The starting design is a 73-residue minibinder that lays its second β-strand along a strand of its target, an RNase PH domain-containing protein from Strongyloidea. None of the binders here has been made or tested, so every structure and binding effect is a prediction.

Target: MNIVSEHGFRLDGRRPHQIRNITATLGTLPDADGSAFFEQGNTKVLCAVYGPFEGKKSRQLEDRCAINCFFRSFRYWPLTNLVCDIRLKGDGSHLAACVNAASIAMADAGIPMKGIVAAATCSIVEGQPVVDVNQREESDLLPRITLATLRGEDEVVLVELQNRVHVDHLPALMASAKDTCKGVHECICAAVINQIQSSPYLFR

Starting binder: SYAVKLDKKPYVNRITFMAWLGDDGRLKFELNIFFESGEIITVVGEADADAKITLSKDDDPDDPNKVVATVNP

Here is the predicted structure of the unmutated complex.
């Protein structure tokens, strides 16, 4: 299956370096301590954060060992426990979307953090990086990298590379993912700022 | 810096990296590289809480083909 056409377009009409449209909303679940609804293309994530709680909470997050570890990376302080409840309607780049939603939800909860985390999933096809992959573009034959960075800088929080890759492709794949994370970070920050300006009486 | 050499193993099946703040307040990280051969190389490290960790494939022509976790103050 050709992910990129001979004239440089993907099946959904994007160029290889083009991310899907991002929206993010804070405080979508008022009963949670913090919450976010994150959309990127048709990938939708609703994340609710509860806590901190005393002692270890035994409830497990669905599908998301990496997300439990990710929450430890955000915290300035050893707090007891946070629970993140995630609902995902996926069209590719699922781990990245979950990381983005969780980062926003924790900011909404007022949890001390080193900064906003932004994540993206990129692939590479015959040397051409393809950013923000959708479900049709995800293939067991193609390497994928999910990268999470802090504050739109090169500081990394999480990397997950999946599927067999020749080492010569790693520089292009990593560079593409870093650049994509910067774009995602800008979109997330813009959405957060816009919501704060629209609601000047936020009690958080 | 911490490095994992790749020169005899042209294919990698998986890479995982995670950084977090430990209970002692220090920045911790773990890098795992899963080679096609089935070999797994793990690198762990720690730094001051405000350090920054960057991850790169080294493109130094004198010492190519390694993955480097760089700790910056």
């Amino acid at each position: 299956m050709n992910i990129v056409s001979e004239h440089g377009f993907r099946l959904d009409g994007r160029r290889p370096h083009q991310i899907r449209n991002i929206t993010a909303t804070l405080g979508t679940l008022p009963d949670a301590d913090g919450s976010a609804f994150f959309e990127q293309g048709n990938t939708k994530v609703l994340c609710a954060v509860y806590g901190p709680f005393e002692g270890k909470k035994s409830r497990q997050l669905e599908d998301r060992c990496a997300i439990n570890c990710f929450f430890r990376s955000f915290r300035y302080w050893p707090l007891t426990n946070l629970v993140c409840d995630i609902r995902l309607k996926g069209d590719g780049s699922h781990l990245a979307a979950c990381v983005n939603a969780a980062s926003i939800a924790m900011a909404d909860a007022g949890i001390p953090m080193k900064g906003i985390v932004a994540a993206a999933t990129c692939s590479i096809v015959e040397g051409q990086p393809v950013v923000d992959v959708n479900q049709r573009e995800e293939s067991d034959l193609l390497p994928r990298i999910t990268l999470a960075t802090l504050r739109g800088e090169d500081e990394v929080v999480l990397v997950e590379l999946q599927n067999r890759v020749h080492v010569d492709h790693l520089p292009a794949l990593m560079a593409s993912a870093k650049d994509t994370c910067k774009g995602v970070h800008e979109c997330i920050c813009a959405a957060v700022i816009n919501q704060i300006q629209s609601s000047p009486y936020l009690f958080r | 810096s911490y490095a994992v050499k790749l020169d005899k193993k042209p294919y990698v099946n998986r890479i995982t990296f995670m950084a977090w703040l430990g209970d002692d307040g220090r920045l911790k990280f773990e890098l795992n590289i899963f080679f096609e051969s089935g070999e797994i190389i793990t690198v762990v490290g720690e730094a001051d809480a405000d350090a920054k960790i960057t991850l790169s494939k080294d493109d130094d022509p004198d010492d190519p083909n390694k993955v480097v976790a760089t700790v910056n103050p």

Binder residues from Pro10 to Ala19 form a ladder of backbone hydrogen bonds with the target between Val167 and Val157, while the binder's Ile15 and Phe17 rest on hydrophobic side chains. A second binder segment, Ala49 to Lys57, meets a charged target loop and a helix. Each step changes the current lead, the best binder so far, and is judged against it.

Step 1 combines Arg14→Tyr, Ile15→Tyr and Ile53→Lys. Arg14 forms a salt bridge with target Glu160, Ile15 nestles against target Leu161 and Leu170, and Ile53 pairs backbones with target Val156. The result is predicted to be strongly deleterious. No reliable pose emerges; tyrosine may crowd the space Ile15 fills, but any of the changes could be responsible.

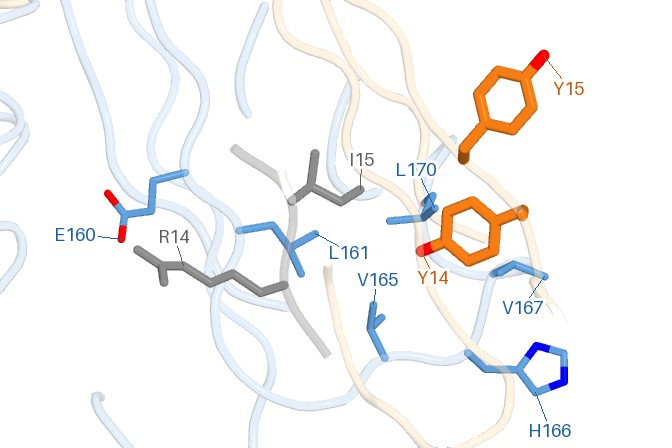
Ile15→Tyr and Arg14→Tyr overlaid on the earlier pose near target Glu160, Leu161 and Leu170, with old side chains gray, new ones orange and target residues blue. These views use one predicted model apiece and draw its polar contacts as dashes; the text counts only contacts that most of the models share.

Step 2 tries Pro10→Leu, Thr16→Tyr and Lys52→Gln. Pro10 leans on target His166, Thr16 grazes target Val159, and Lys52 forms a salt bridge with target Glu153. This variant ranks far lower. Tyr16 adds no real contact, the His166 packing and the salt bridge disappear, and binder Leu55 leaves target Val156. Losing proline's rigidity may also loosen the loop.

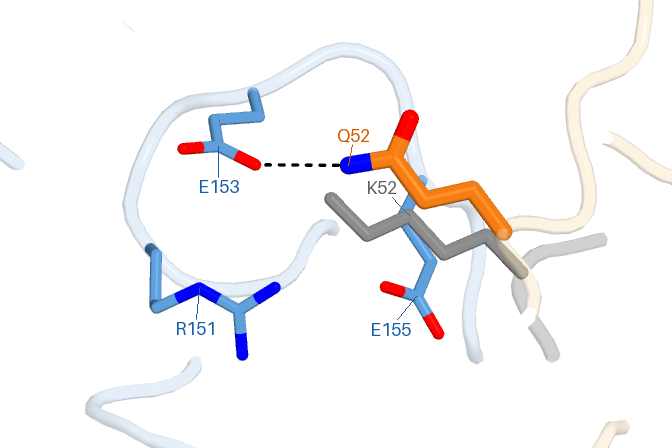
Lys52→Gln beside target Arg151, Glu153 and Glu155.

Step 3 makes Arg14→Trp, Ile15→Lys and Phe17→Ile. Arg14 and Ile15 sit as before, and Phe17 spreads across target Val156 to Val159. The trio is expected to reduce affinity sharply. The binder cannot be placed with confidence, plausibly in part because a lysine charge is costly to bury among leucines.

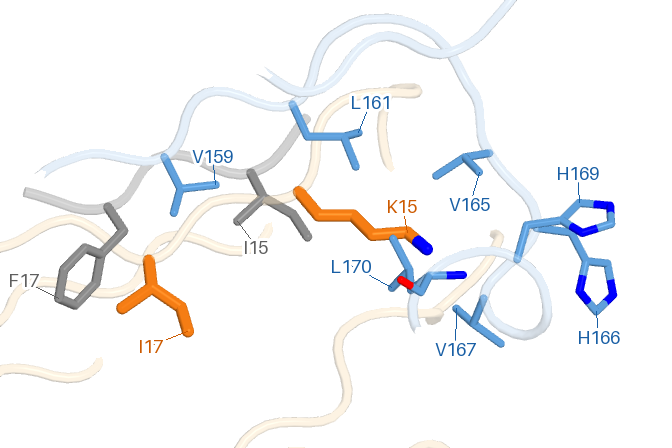
Phe17→Ile and Ile15→Lys overlaid on the earlier pose near target Val159, Leu161 and Leu170.

Step 4 brings Lys9→Ser, Pro10→Ser and Ala19→Arg. Lys9 brushes target Val167, Pro10 rests on target His166, and Ala19's backbone bonds to target Ser73 and Val157. Together they are predicted to diminish binding. Arg19 gains a salt bridge to target Glu155, but the pose shifts, and the lost Val157 bond and His166 packing may outweigh that gain.

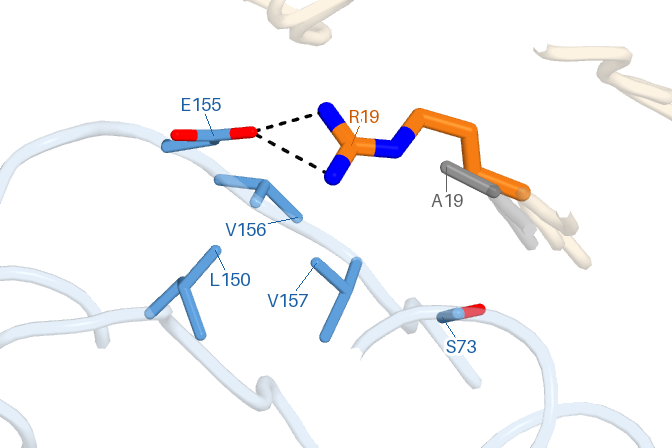
Ala19→Arg among target Ser73, Glu155 and Val157.

Step 5 tests Tyr11→Ile, Arg14→Gln and Met18→Ser. Tyr11 covers target Arg164 to His166, Arg14 pairs with target Glu160, and Met18 touches target Cys69. The set is predicted to destabilize the complex severely. There is no dependable pose to inspect, though shrinking three contacting side chains probably removes too much interface.

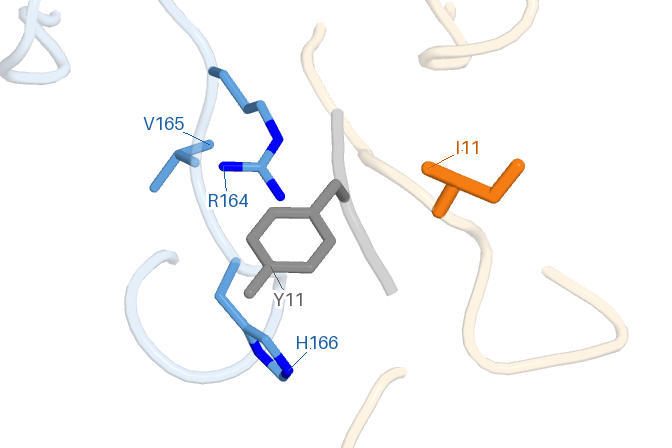
Tyr11→Ile overlaid on the earlier pose beside target Arg164, Val165 and His166.

Step 6 pairs Met18→Leu, at the contact with target Cys69, with Asn32→Thr, which has no lasting target partner. The pair is predicted to be beneficial and joins the current lead. Leu18 settles against target Tyr76 (Cys69 in later models), while Thr32 stays clear. The less flexible leucine may suit this surface, although an indirect effect of Thr32 is possible.

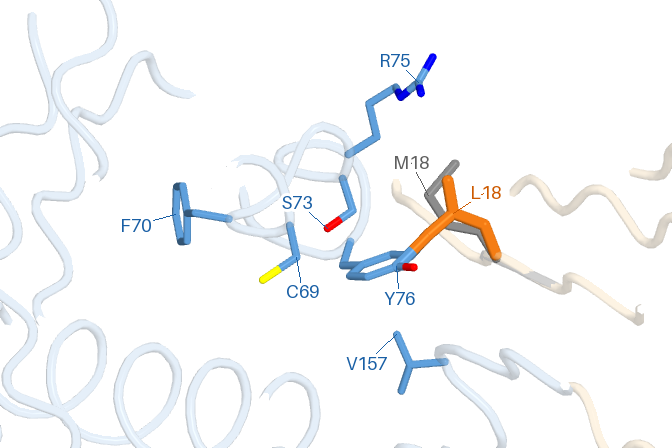
Met18→Leu near target Cys69, Ser73 and Tyr76.

Step 7 introduces Phe17→Leu and Lys52→Thr, replacing the ring over target Val156 to Val159 and the partner of target Glu153. Predicted binding diminishes steeply. No trustworthy pose remains, and with step 3 this suggests that a smaller aliphatic side chain cannot stand in for the ring, though neither step isolates it.

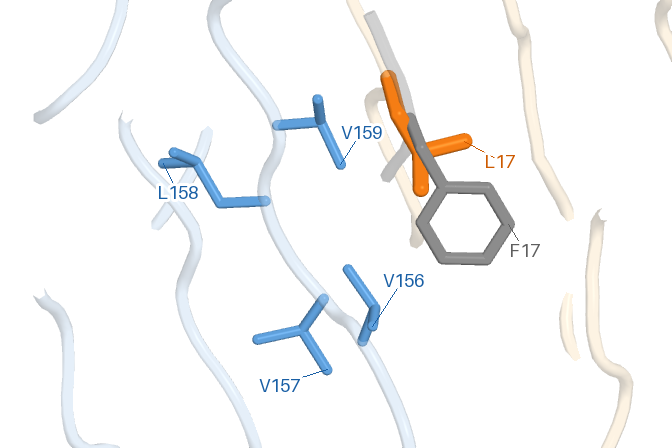
Phe17→Leu against target Val156, Val157, Leu158 and Val159.

Step 8 makes Asn13→Ser and Leu27→Met. Asn13 pairs backbones with target Asn163, and Leu27 only just reaches target Lys114. The design ranks lower. Ser13 keeps the bond and Met27 finds target Tyr76, while binder Ala49 loses its hydrogen bond to target Lys114. These contacts offer no clear explanation.

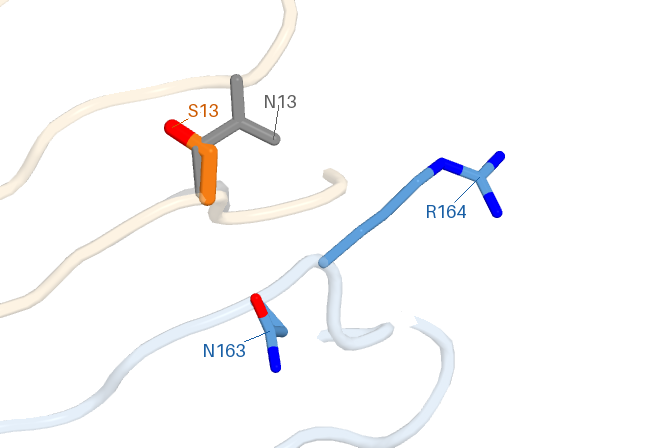
Asn13→Ser next to target Asn163 and Arg164.

Step 9 combines Lys9→Asp, Ala19→Arg and Lys57→Phe. Lys9 skims target Val167, Ala19 sits on target Val157, and Lys57 touches target Pro171. These changes are expected to enhance affinity, and all three are carried forward. Asp9 makes a backbone hydrogen bond to target His166, Arg19 bridges to target Glu155, and Phe57 lies across target Leu170, Pro171 and Met174. That hydrophobic patch plausibly prefers a ring to a lysine. Arg19 also appeared in step 4, so its presence does not guarantee a gain.

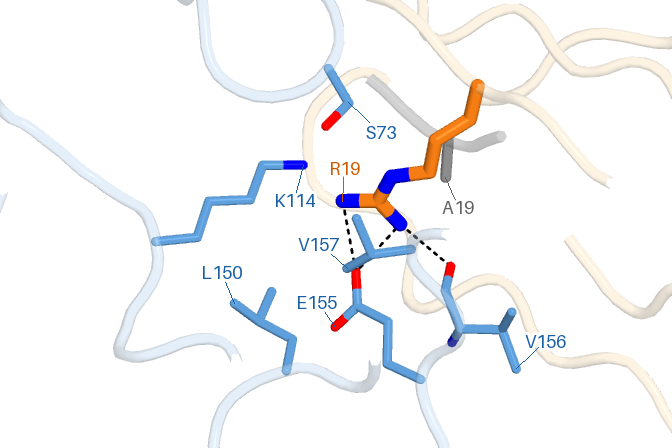
Ala19→Arg with target Lys114, Glu155, Val156 and Val157.

Step 10 tries Asp9→Ser, at the bond to target His166, and Lys52→Glu, at the bridge to target Glu153. The outcome is predicted to be neutral, leaving the current lead in place. Ser9 loses the bond, and Glu52 pairs with target Arg151 instead. This target loop offers both charges, which may explain why a reversal is tolerated here while the variant with uncharged Gln52 fared badly.

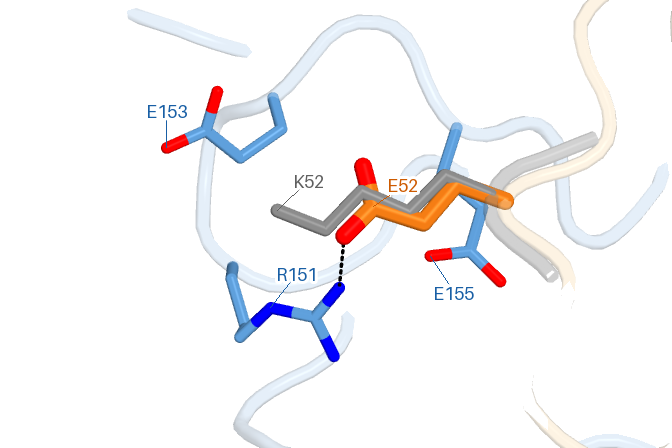
Lys52→Glu beside target Arg151, Glu153 and Glu155.

Step 11 applies Leu21→Phe, Glu36→Ala and Asp59→Ala. Leu21 meets target Tyr76, Glu36 forms a salt bridge with target Arg164, and Asp59 hardly reaches target Pro171. The variant ranks about level and is set aside. Phe21 keeps the tyrosine contact while Ala36 gives up the bridge, which therefore looks dispensable.

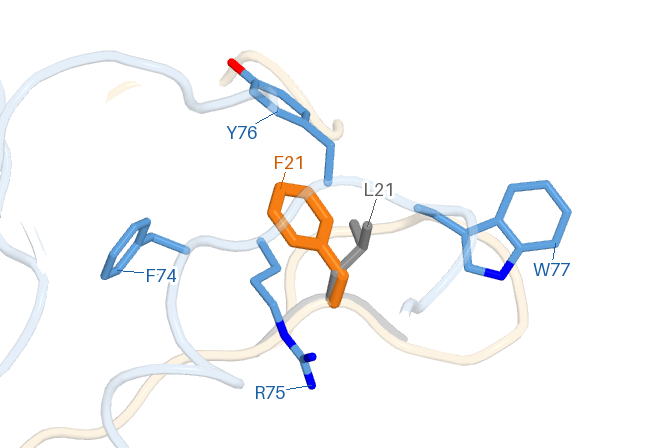
Leu21→Phe near target Arg75, Tyr76 and Trp77.

Step 12 joins Pro10→Phe with two reversions, Arg19→Ala and Phe57→Lys. Pro10 pairs backbones with target Val167, Arg19 holds target Glu155, and Phe57 covers the target helix. The combination is predicted to destabilize the complex. Phe10 reaches target His166, but the Glu155 bridge and position 57's contact with target Met174 vanish. That fits a useful role for Arg19, Phe57 or both, although proline's removal may matter too.

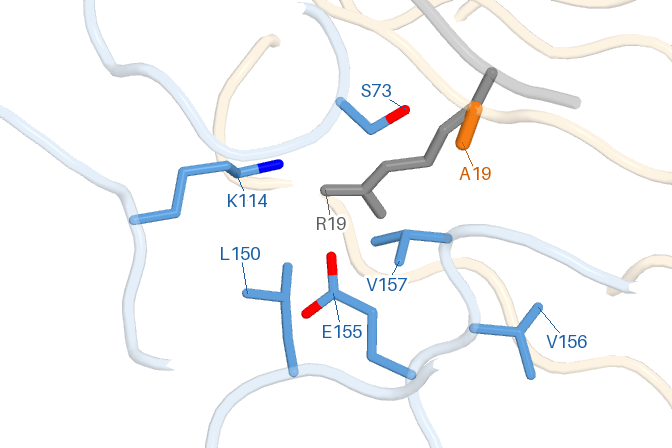
Arg19→Ala among target Ser73, Glu155 and Val157.

Step 13 makes Tyr11→Phe and Val12→Ala. Tyr11 lies over target Arg164 to His166, and Val12 shares a backbone bond with target Val165. Affinity is expected to stay much the same, and the current lead stands. Both interactions survive, suggesting that the ring and the backbone matter more than the hydroxyl and the valine side chain.

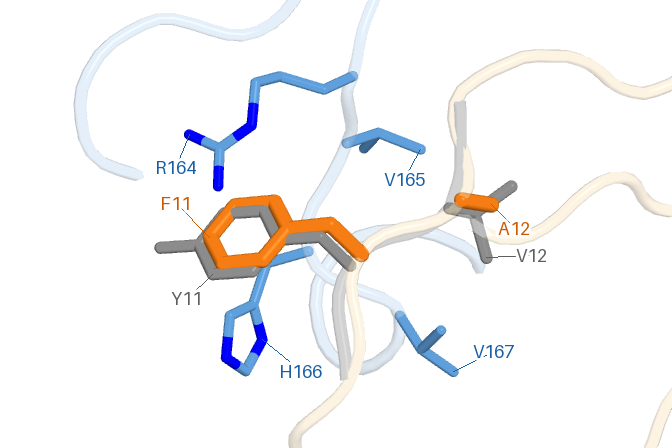
Tyr11→Phe and Val12→Ala along target Arg164, Val165 and His166.

Step 14 tests Lys8→Phe and Arg19→Lys. Lys8 contacts target His166 and Asp168, while Arg19 engages target Glu155 and the Val156 backbone. The pair is predicted to be neutral and is not kept. Phe8 makes no stable contact, but Lys19 preserves both polar interactions, so either positive side chain seems to serve.

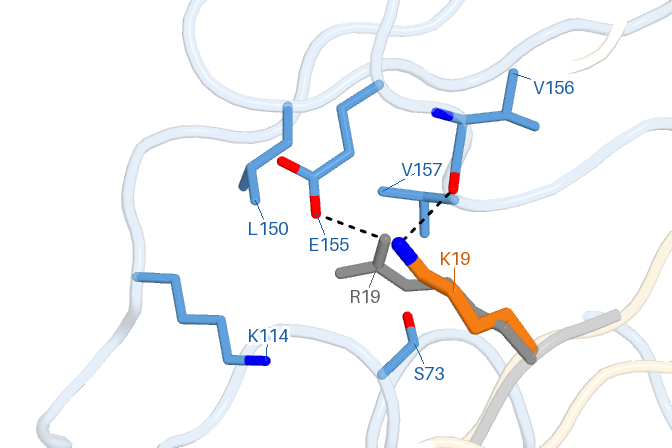
Arg19→Lys with target Ser73, Glu155 and Val156.

Step 15 brings Leu18→Gln and Asp23→Ser. Leu18 rests on target Cys69, and Asp23 has no persistent target contact. The ranking barely moves, so neither is adopted. Ser23 stays uninvolved, while Gln18 hydrogen-bonds to the backbone of target Arg75, perhaps compensating for the lost packing.

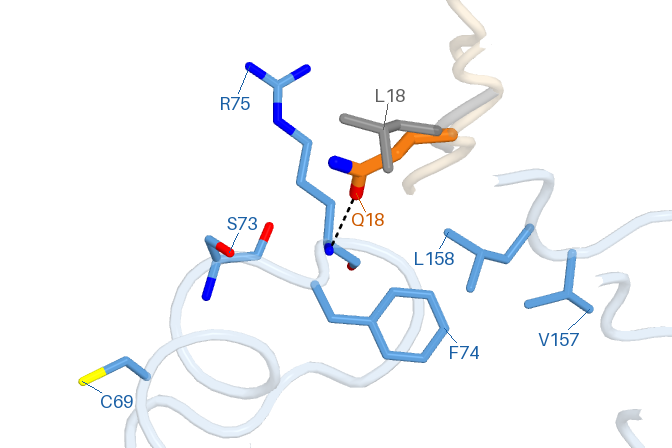
Leu18→Gln near target Cys69, Ser73 and Arg75.

The best design overall comes from step 9 and ranks far higher than the start in predicted binding. It carries Lys9→Asp, Met18→Leu, Ala19→Arg, Asn32→Thr and Lys57→Phe.

Final binder: SYAVKLDKDPYVNRITFLRWLGDDGRLKFELTIFFESGEIITVVGEADADAKITLSFDDDPDDPNKVVATVNP

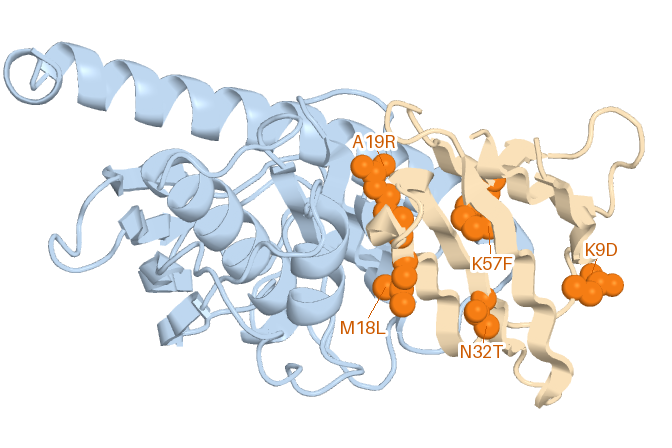
The final complex, with the target pale blue, the binder pale orange and side chains that differ from the start as orange spheres.

For this target, the predictions favor a backbone-paired strand supported by hydrophobic side chains: on the binder, an aromatic ring at 11, isoleucine at 15 and phenylalanine at 17. They also favor the combination of a positive residue at 19, facing target Glu155, and phenylalanine at 57 against the target helix. Binder position 18 accepts leucine or glutamine, and 52 accepts either charge.

Because changes always came in groups, the warnings are inferences. The models argue against charge or extra bulk at binder position 15, a smaller side chain at 17, and replacing the binder's Pro10 or Arg14, since every variant that did any of these ranks lower.